# Fitting an antibody to a Pseudomonas DUF5629 protein

The starting design is an antibody Fv whose heavy chain (HC) and light chain (LC) lie across a patch of helix, strands and loops on its target, a DUF5629 domain-containing protein from the Pseudomonas syringae group.

Target sequence: MTTTPTTLLAALEATTMLEIDGLHAWDFSLGDELNVECMDGRERKVWRFSKAQVDAATFDESLQSWVINDGNADHRIICLDAFTPSDEDDSAQD

Starting design: VH: EVQLQESGPGLVKPSQSLSLTCTVTGYSITSDHSWNWLRQLPGNKLEWMGYINFKGIIRYNPSLKRRISITRDTSKNQFFLQLNSVTTEDTATYYCARRHQGRAGAFDYWGQGTSVTVSS VL: DIQMTQTTSSLSASLGDRVTISCRASQDIISFLNWYQQKPDGTVKLLIYYAFNLQSGVPSRFSGSGSGTDYSLTISNLDQDDIATYFCQQNFLGPITFGGGTKLEIK

Residues are numbered sequentially along each chain, without an antibody numbering scheme. CDR-H2 meets the target's helix at E13 and A14 and reaches a loop at D81. CDR-H3 forms backbone hydrogen bonds with target W26, a strand residue also surrounded by LC F32, Y49 and Y50.

All structures and binding outcomes here come from a prediction model, and none is measured. Each variant is compared with its parent, the best design so far.

## Around the target's W26 and D81

Q: HC G102 lightly brushes target W26, D27 and F28. What does HC G102A do?

A: Computed binding goes down sharply, and the glycine stays. The model cannot place this variant reliably. CDR-H3 may run so close to the target strand that even a methyl group is awkward, or it may need glycine's backbone freedom.

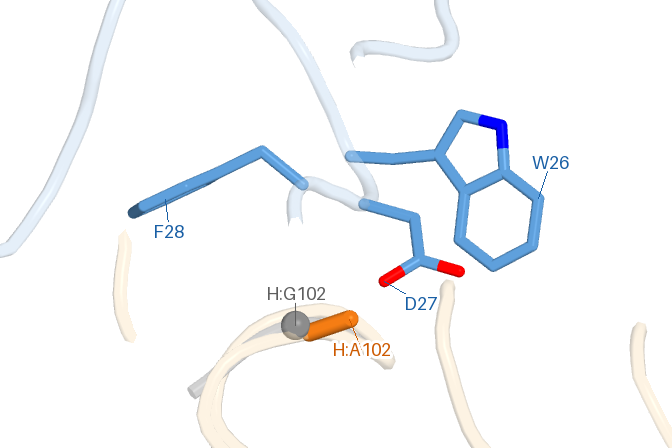
HC G102A is overlaid on the parent's pose, with the old residue gray, the new one orange, and target W26, D27 and F28 blue. Dashes in these pictures mark polar contacts in a single prediction; the text follows the consensus of the predictions, so the two can differ.

Q: LC Y49, in the framework, rests against target W26. How does LC Y49I fare?

A: Predicted affinity rises, and this variant becomes the parent. Isoleucine still lies against target W26. A compact hydrophobic side chain is a reasonable neighbor for tryptophan, but the contacts do not explain the gain.

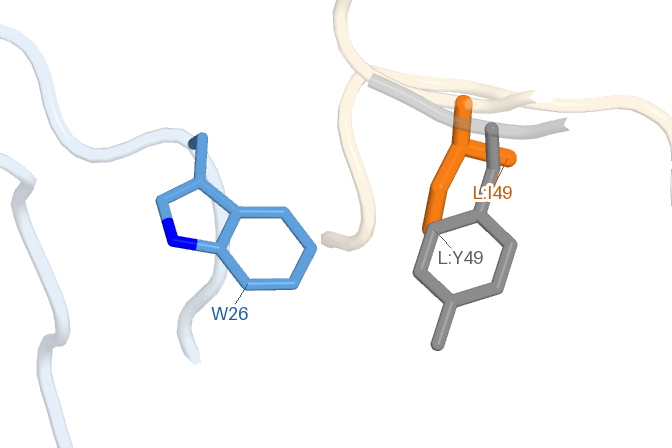
LC Y49I is shown beside target W26.

Q: HC R59 forms salt bridges with target D81 and D90, HC R99 touches target F83, and HC R103 makes backbone hydrogen bonds to target W26 and D27. What follows from HC R59L, R99Y and R103L together?

A: The variant is far inferior by the score, has no dependable docked structure, and is dropped. Removing three positive charges opposite an acidic target is a plausible cause, though no single replacement can be blamed.

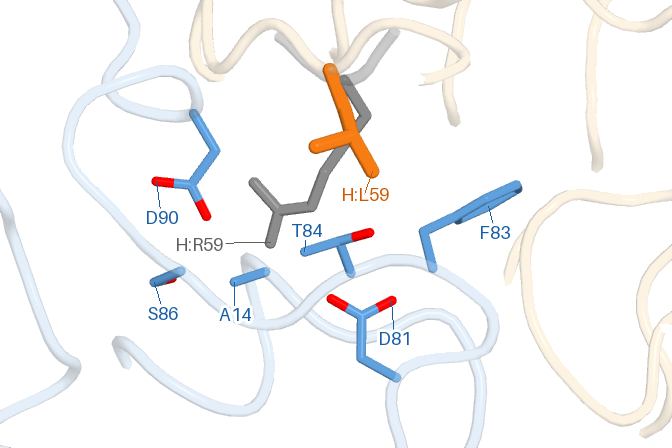
HC R59L is overlaid on the parent's pose near target D81, F83 and D90.

Q: LC N53 grazes target W26. What happens with LC N53D?

A: Predicted affinity falls steeply, so the parent stands. The binding mode becomes uncertain. Since aspartate is nearly the same size as asparagine, the likely trouble is its negative charge near an acidic target.

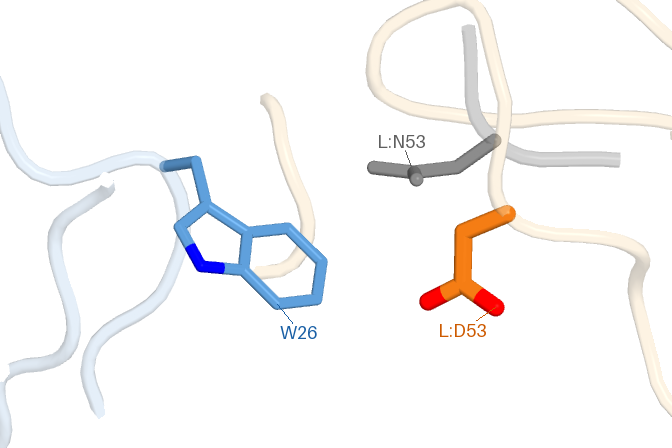
LC N53D appears next to target W26.

## CDR-H2 and CDR-L3

Q: HC I58 makes only glancing contact with D89, D90 and A92 in the target's tail. How does HC I58D compare?

A: Computed binding is essentially unchanged, and the parent is kept. The aspartate finds no lasting partner on the target, which may be why its charge is tolerated. Elsewhere, LC P95 takes over from HC Y51 against target F83, and LC F92 leaves target M17.

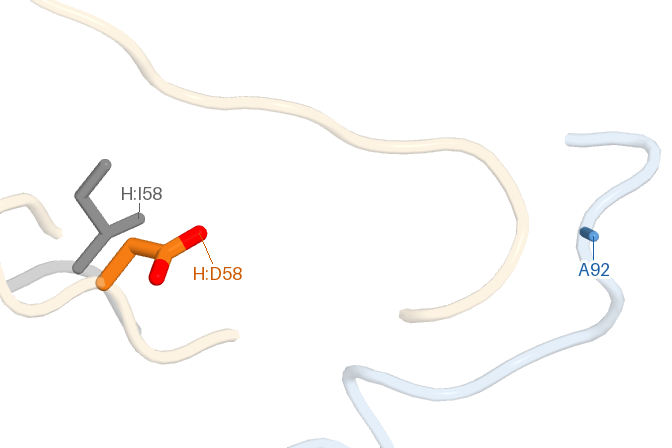
HC I58D is drawn with target A92.

Q: HC K55 forms a salt bridge with target E13, while LC P95 skims target A82 and F83. What do HC K55R and LC P95G do together?

A: The pair is computed to be favorable, and both are carried forward. HC R55 keeps the salt bridge, and LC G95 makes a backbone hydrogen bond with target A82. HC P62 displaces HC Y51 as a contact for target F83, as LC L93 does LC F92 for target M17. Arginine's broader charged group or a more flexible CDR-L3 could be responsible, but this variant cannot separate them.

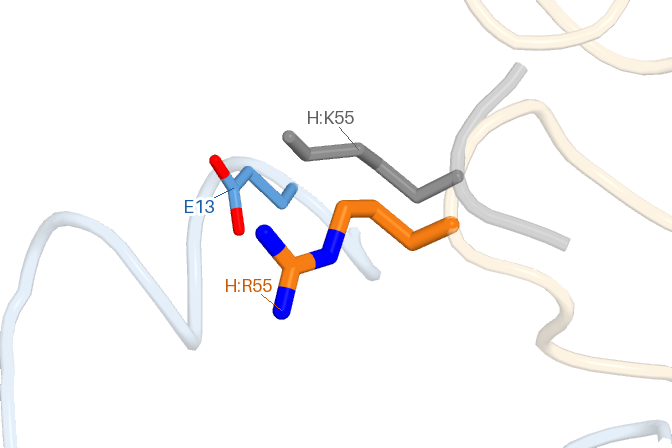
HC K55R is shown with target E13.

## The heavy chain loops and their light chain neighbors

Q: HC R103 holds target W26 and D27 through backbone hydrogen bonds. What is the effect of HC R103Y?

A: Computed binding goes down, and the arginine stays. Tyrosine leans on target D27 and keeps that hydrogen bond, but the bond to target W26 disappears, as does the contact between LC I96 and target F83. The ring may shift the loop, and losing a positive charge may add to the cost.

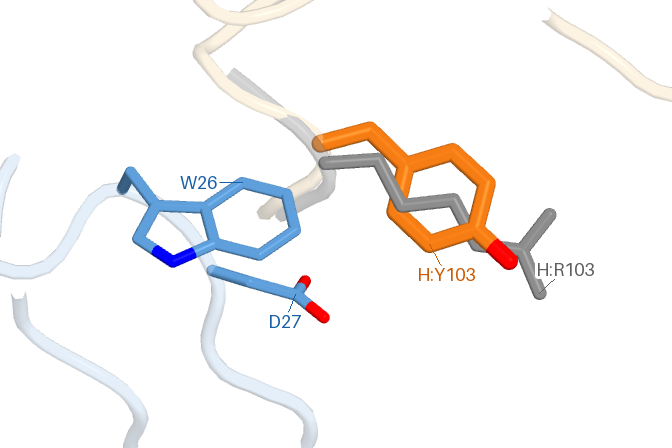
HC R103Y appears alongside target W26 and D27.

Q: HC F54 lies against target E13, and LC I49 now only grazes target W26. What comes of HC F54R with LC I49Y?

A: This variant is less likely to bind, by the model, and is set aside. HC R54 gains a salt bridge with target E13 and LC Y49 settles against target W26, but HC Q101 loses its hydrogen bond to the backbone of target L12. That loss may matter, as may undoing the earlier LC replacement. Neither change is tested alone here.

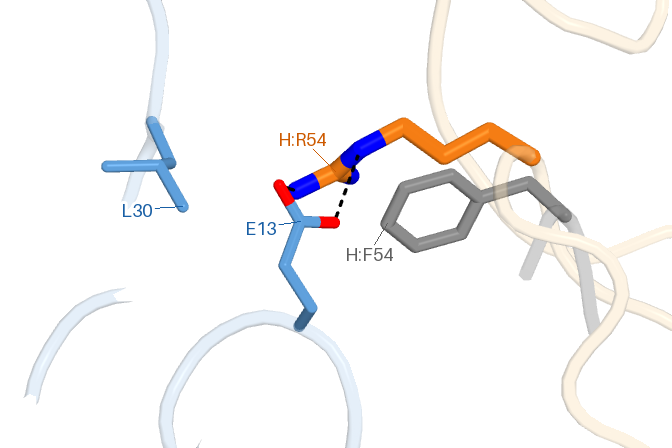
HC F54R is drawn with target E13 and L30.

Q: HC R59 now pairs with target D81 and D89, and LC F92 sits against target H24. How do HC R59Y and LC F92Q fare?

A: Predicted affinity falls a long way, and neither is kept. No trustworthy complex emerges. Lost salt bridges, a lost aromatic contact or both could explain it. Like the earlier variant lacking HC R59, this one implicates the arginine without isolating it.

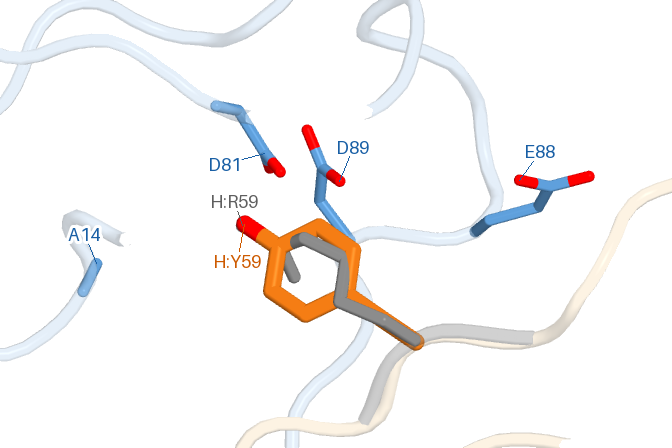
HC R59Y is overlaid on the parent's pose near target A14, D81, E88 and D89.

Q: HC G102 still just reaches target W26, D27 and F28. What about HC G102S?

A: The replacement is computed to be unfavorable, so glycine remains. Serine touches target D27 and F28, hydrogen bonding to the first and to the backbone of the second. Those bonds may partly offset a cost of crowding or strain, which would explain why serine does less harm than alanine did in its own parent.

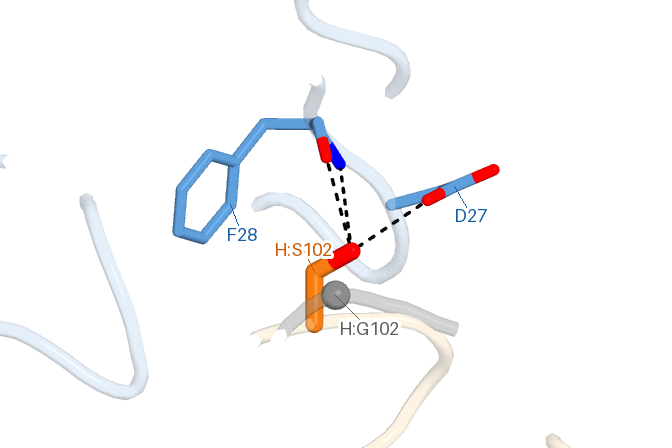
HC G102S is shown beside target D27 and F28.

Q: HC I57 nestles against target A14. What does HC I57W do?

A: It is inferior by the score and is not adopted. Tryptophan gives up target A14 for a faint contact with target S91, and LC L93 loses target M17. The large ring probably does not fit where isoleucine meets the helix.

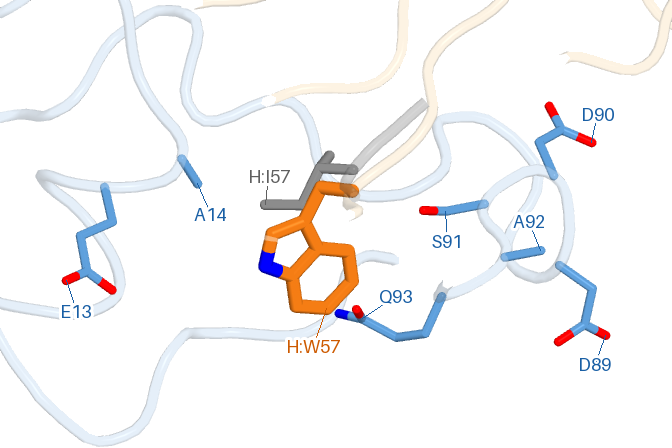
HC I57W appears with target E13, A14 and the stretch from D89 to Q93.

Q: HC N53 hydrogen bonds to the backbone of target E13, and LC I49 brushes target W26. What happens with HC N53D and LC I49F?

A: Computed binding goes down drastically, and the parent stands. The model finds no convincing placement. Aspartate cannot donate a hydrogen bond as asparagine does, and it brings negative charge toward target E13. That makes it a reasonable suspect, although the LC replacement may contribute.

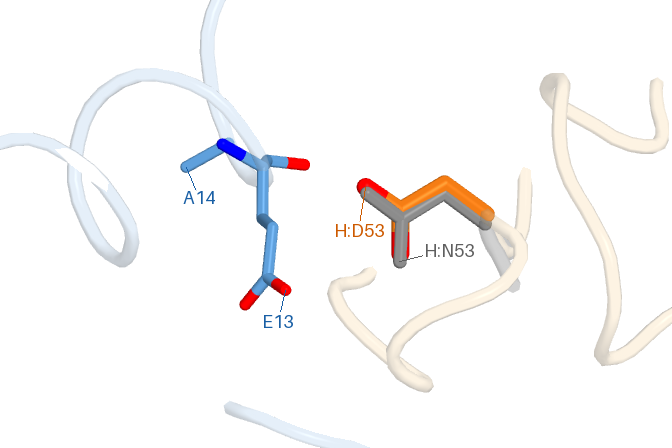
HC N53D is overlaid on the parent's pose beside target E13 and A14.

Q: HC I57 contacts target A14, while HC Q101 bonds to the backbone of target L12 and rests on target F28. How do HC I57Y and Q101E compare with the parent?

A: The variant is much less likely to bind, by the model, and is discarded. With its docking unresolved, the cause can only be inferred: a bulky ring beside target A14, an acid near target E13, or both.

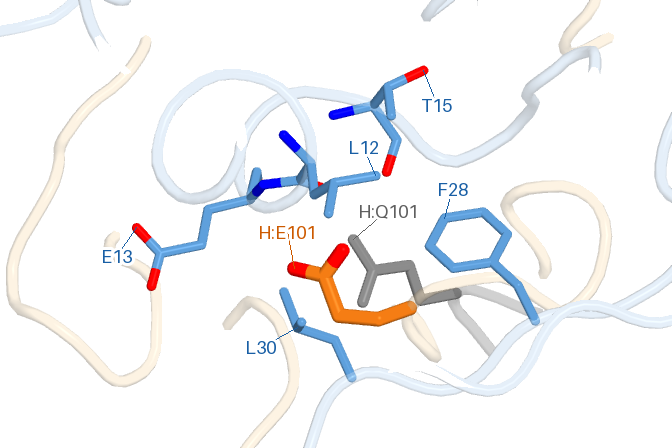
HC Q101E is drawn among target L12, E13, F28 and L30.

Q: HC F54 touches target E13, HC Q101 engages target L12 and F28, and LC N53 skims target W26. What follows from HC F54R, HC Q101R and LC N53K?

A: Predicted affinity rises, and all three enter the parent. Both arginines form salt bridges with target E13. HC R54 also bonds to the backbone of target L30, while HC R101 keeps the bond to target L12 and lies across target F28 and L30. LC K53 rests against target W26.

Nearby, HC I57 adds contact with target E13 and HC R59 fits against target D81 and P85, although LC G95 loses its bond to target A82. Better charge complementarity is a likely reason for the gain, but the credit belongs to the set, especially as HC F54R also appears in an unfavorable pair.

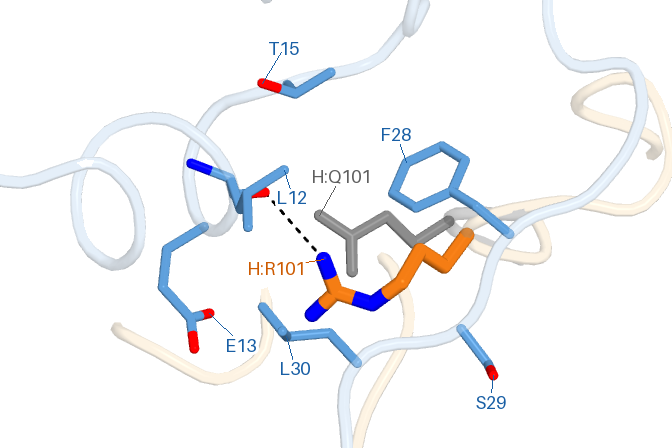
HC Q101R is drawn among target L12, E13, F28 and L30.

## The light chain face at target W26

Q: LC K53 lies along target W26. What does LC K53I change?

A: Predicted affinity holds about level, and lysine is retained. Isoleucine makes the same contact, which suggests that a nonpolar surface serves here and a positive charge is optional.

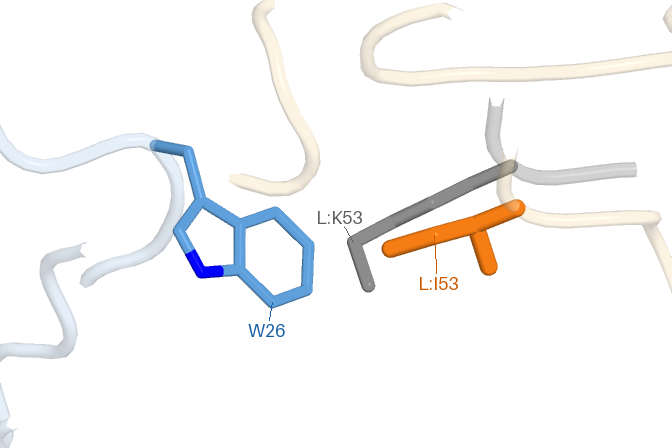
LC K53I is shown next to target W26.

Q: LC I49 touches target W26 lightly, and LC K53 does so more fully. What happens when LC I49Y and K53N restore the starting residues?

A: The variant is roughly equal by the score, so the parent stays. The roles swap, with tyrosine against target W26 and asparagine at its margin. The two positions may be able to compensate for each other.

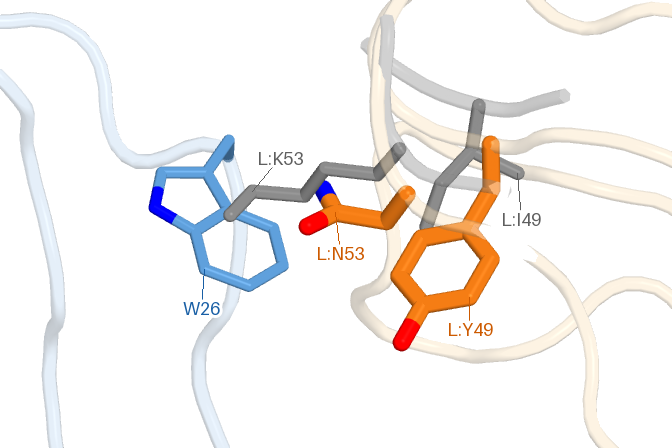
LC I49Y and K53N appear with target W26.

Q: HC I57 contacts target E13 and A14, HC R99 grazes target T16, and LC F32 fits among target M17, H24, A25 and W26. How do HC I57P, HC R99K and LC F32K fare?

A: Computed binding goes down steeply, and none is kept. The model settles on no clear arrangement. Losing a well-surrounded aromatic ring could be costly and proline could distort CDR-H2, but the three effects cannot be untangled.

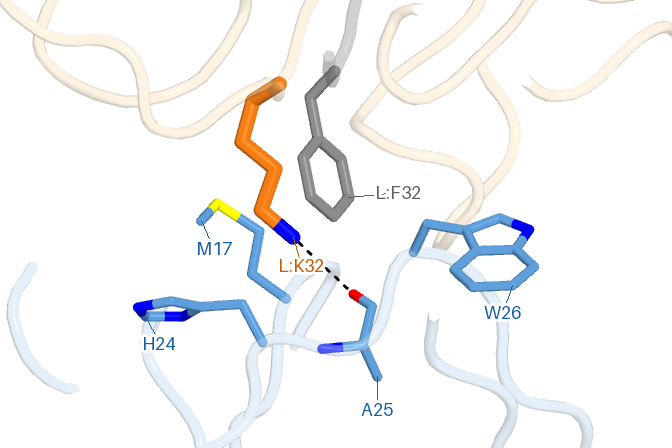
LC F32K is shown with target M17, H24, A25 and W26.

## The whole interface

The best design carries HC F54R, K55R and Q101R with LC Y49I, N53K and P95G. It is far superior to the starting design by the score, and its interface is predicted with confidence.

Final design: VH: EVQLQESGPGLVKPSQSLSLTCTVTGYSITSDHSWNWLRQLPGNKLEWMGYINRRGIIRYNPSLKRRISITRDTSKNQFFLQLNSVTTEDTATYYCARRHRGRAGAFDYWGQGTSVTVSS VL: DIQMTQTTSSLSASLGDRVTISCRASQDIISFLNWYQQKPDGTVKLLIIYAFKLQSGVPSRFSGSGSGTDYSLTISNLDQDDIATYFCQQNFLGGITFGGGTKLEIK

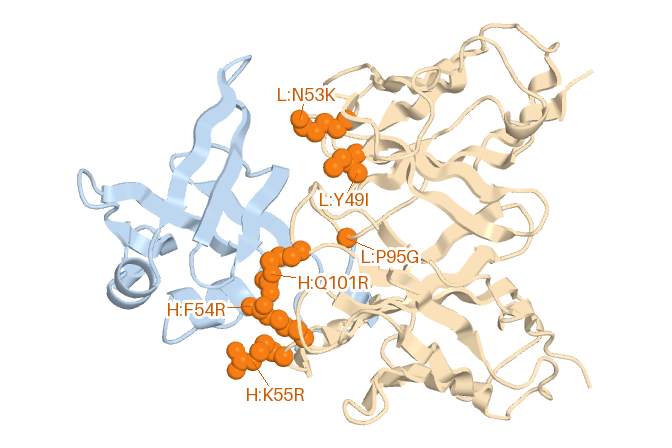
The final complex has the target in pale blue and the binder in pale orange, with side chains that differ from the start as orange spheres.

The predictions favor positive charge facing the target's acids: arginines at HC 54, 55 and 101 around target E13, and at HC 59 against target D81. Beside the helix, they favor a hydrogen bond donor at HC 53 and a modest hydrophobic side chain at HC 57. Along the strand, glycine is preferred at HC 102 and arginine at HC 103, whose backbone joins that of HC A104 in pairing with target W26.

The remaining contacts are largely nonpolar. The rings of LC F32, Y50 and F92 cover the patch around target H24 and W26, helped by lysine or isoleucine at LC 53 or tyrosine at LC 49. HC W48, HC P62 and LC I96 gather around target F83.

Single replacements argue against alanine or serine at HC 102, tyrosine at HC 103, tryptophan at HC 57 and an acid at LC 53. Combined replacements warn, less directly, against placing acids near target E13 or giving up HC R59, LC F32 or LC F92.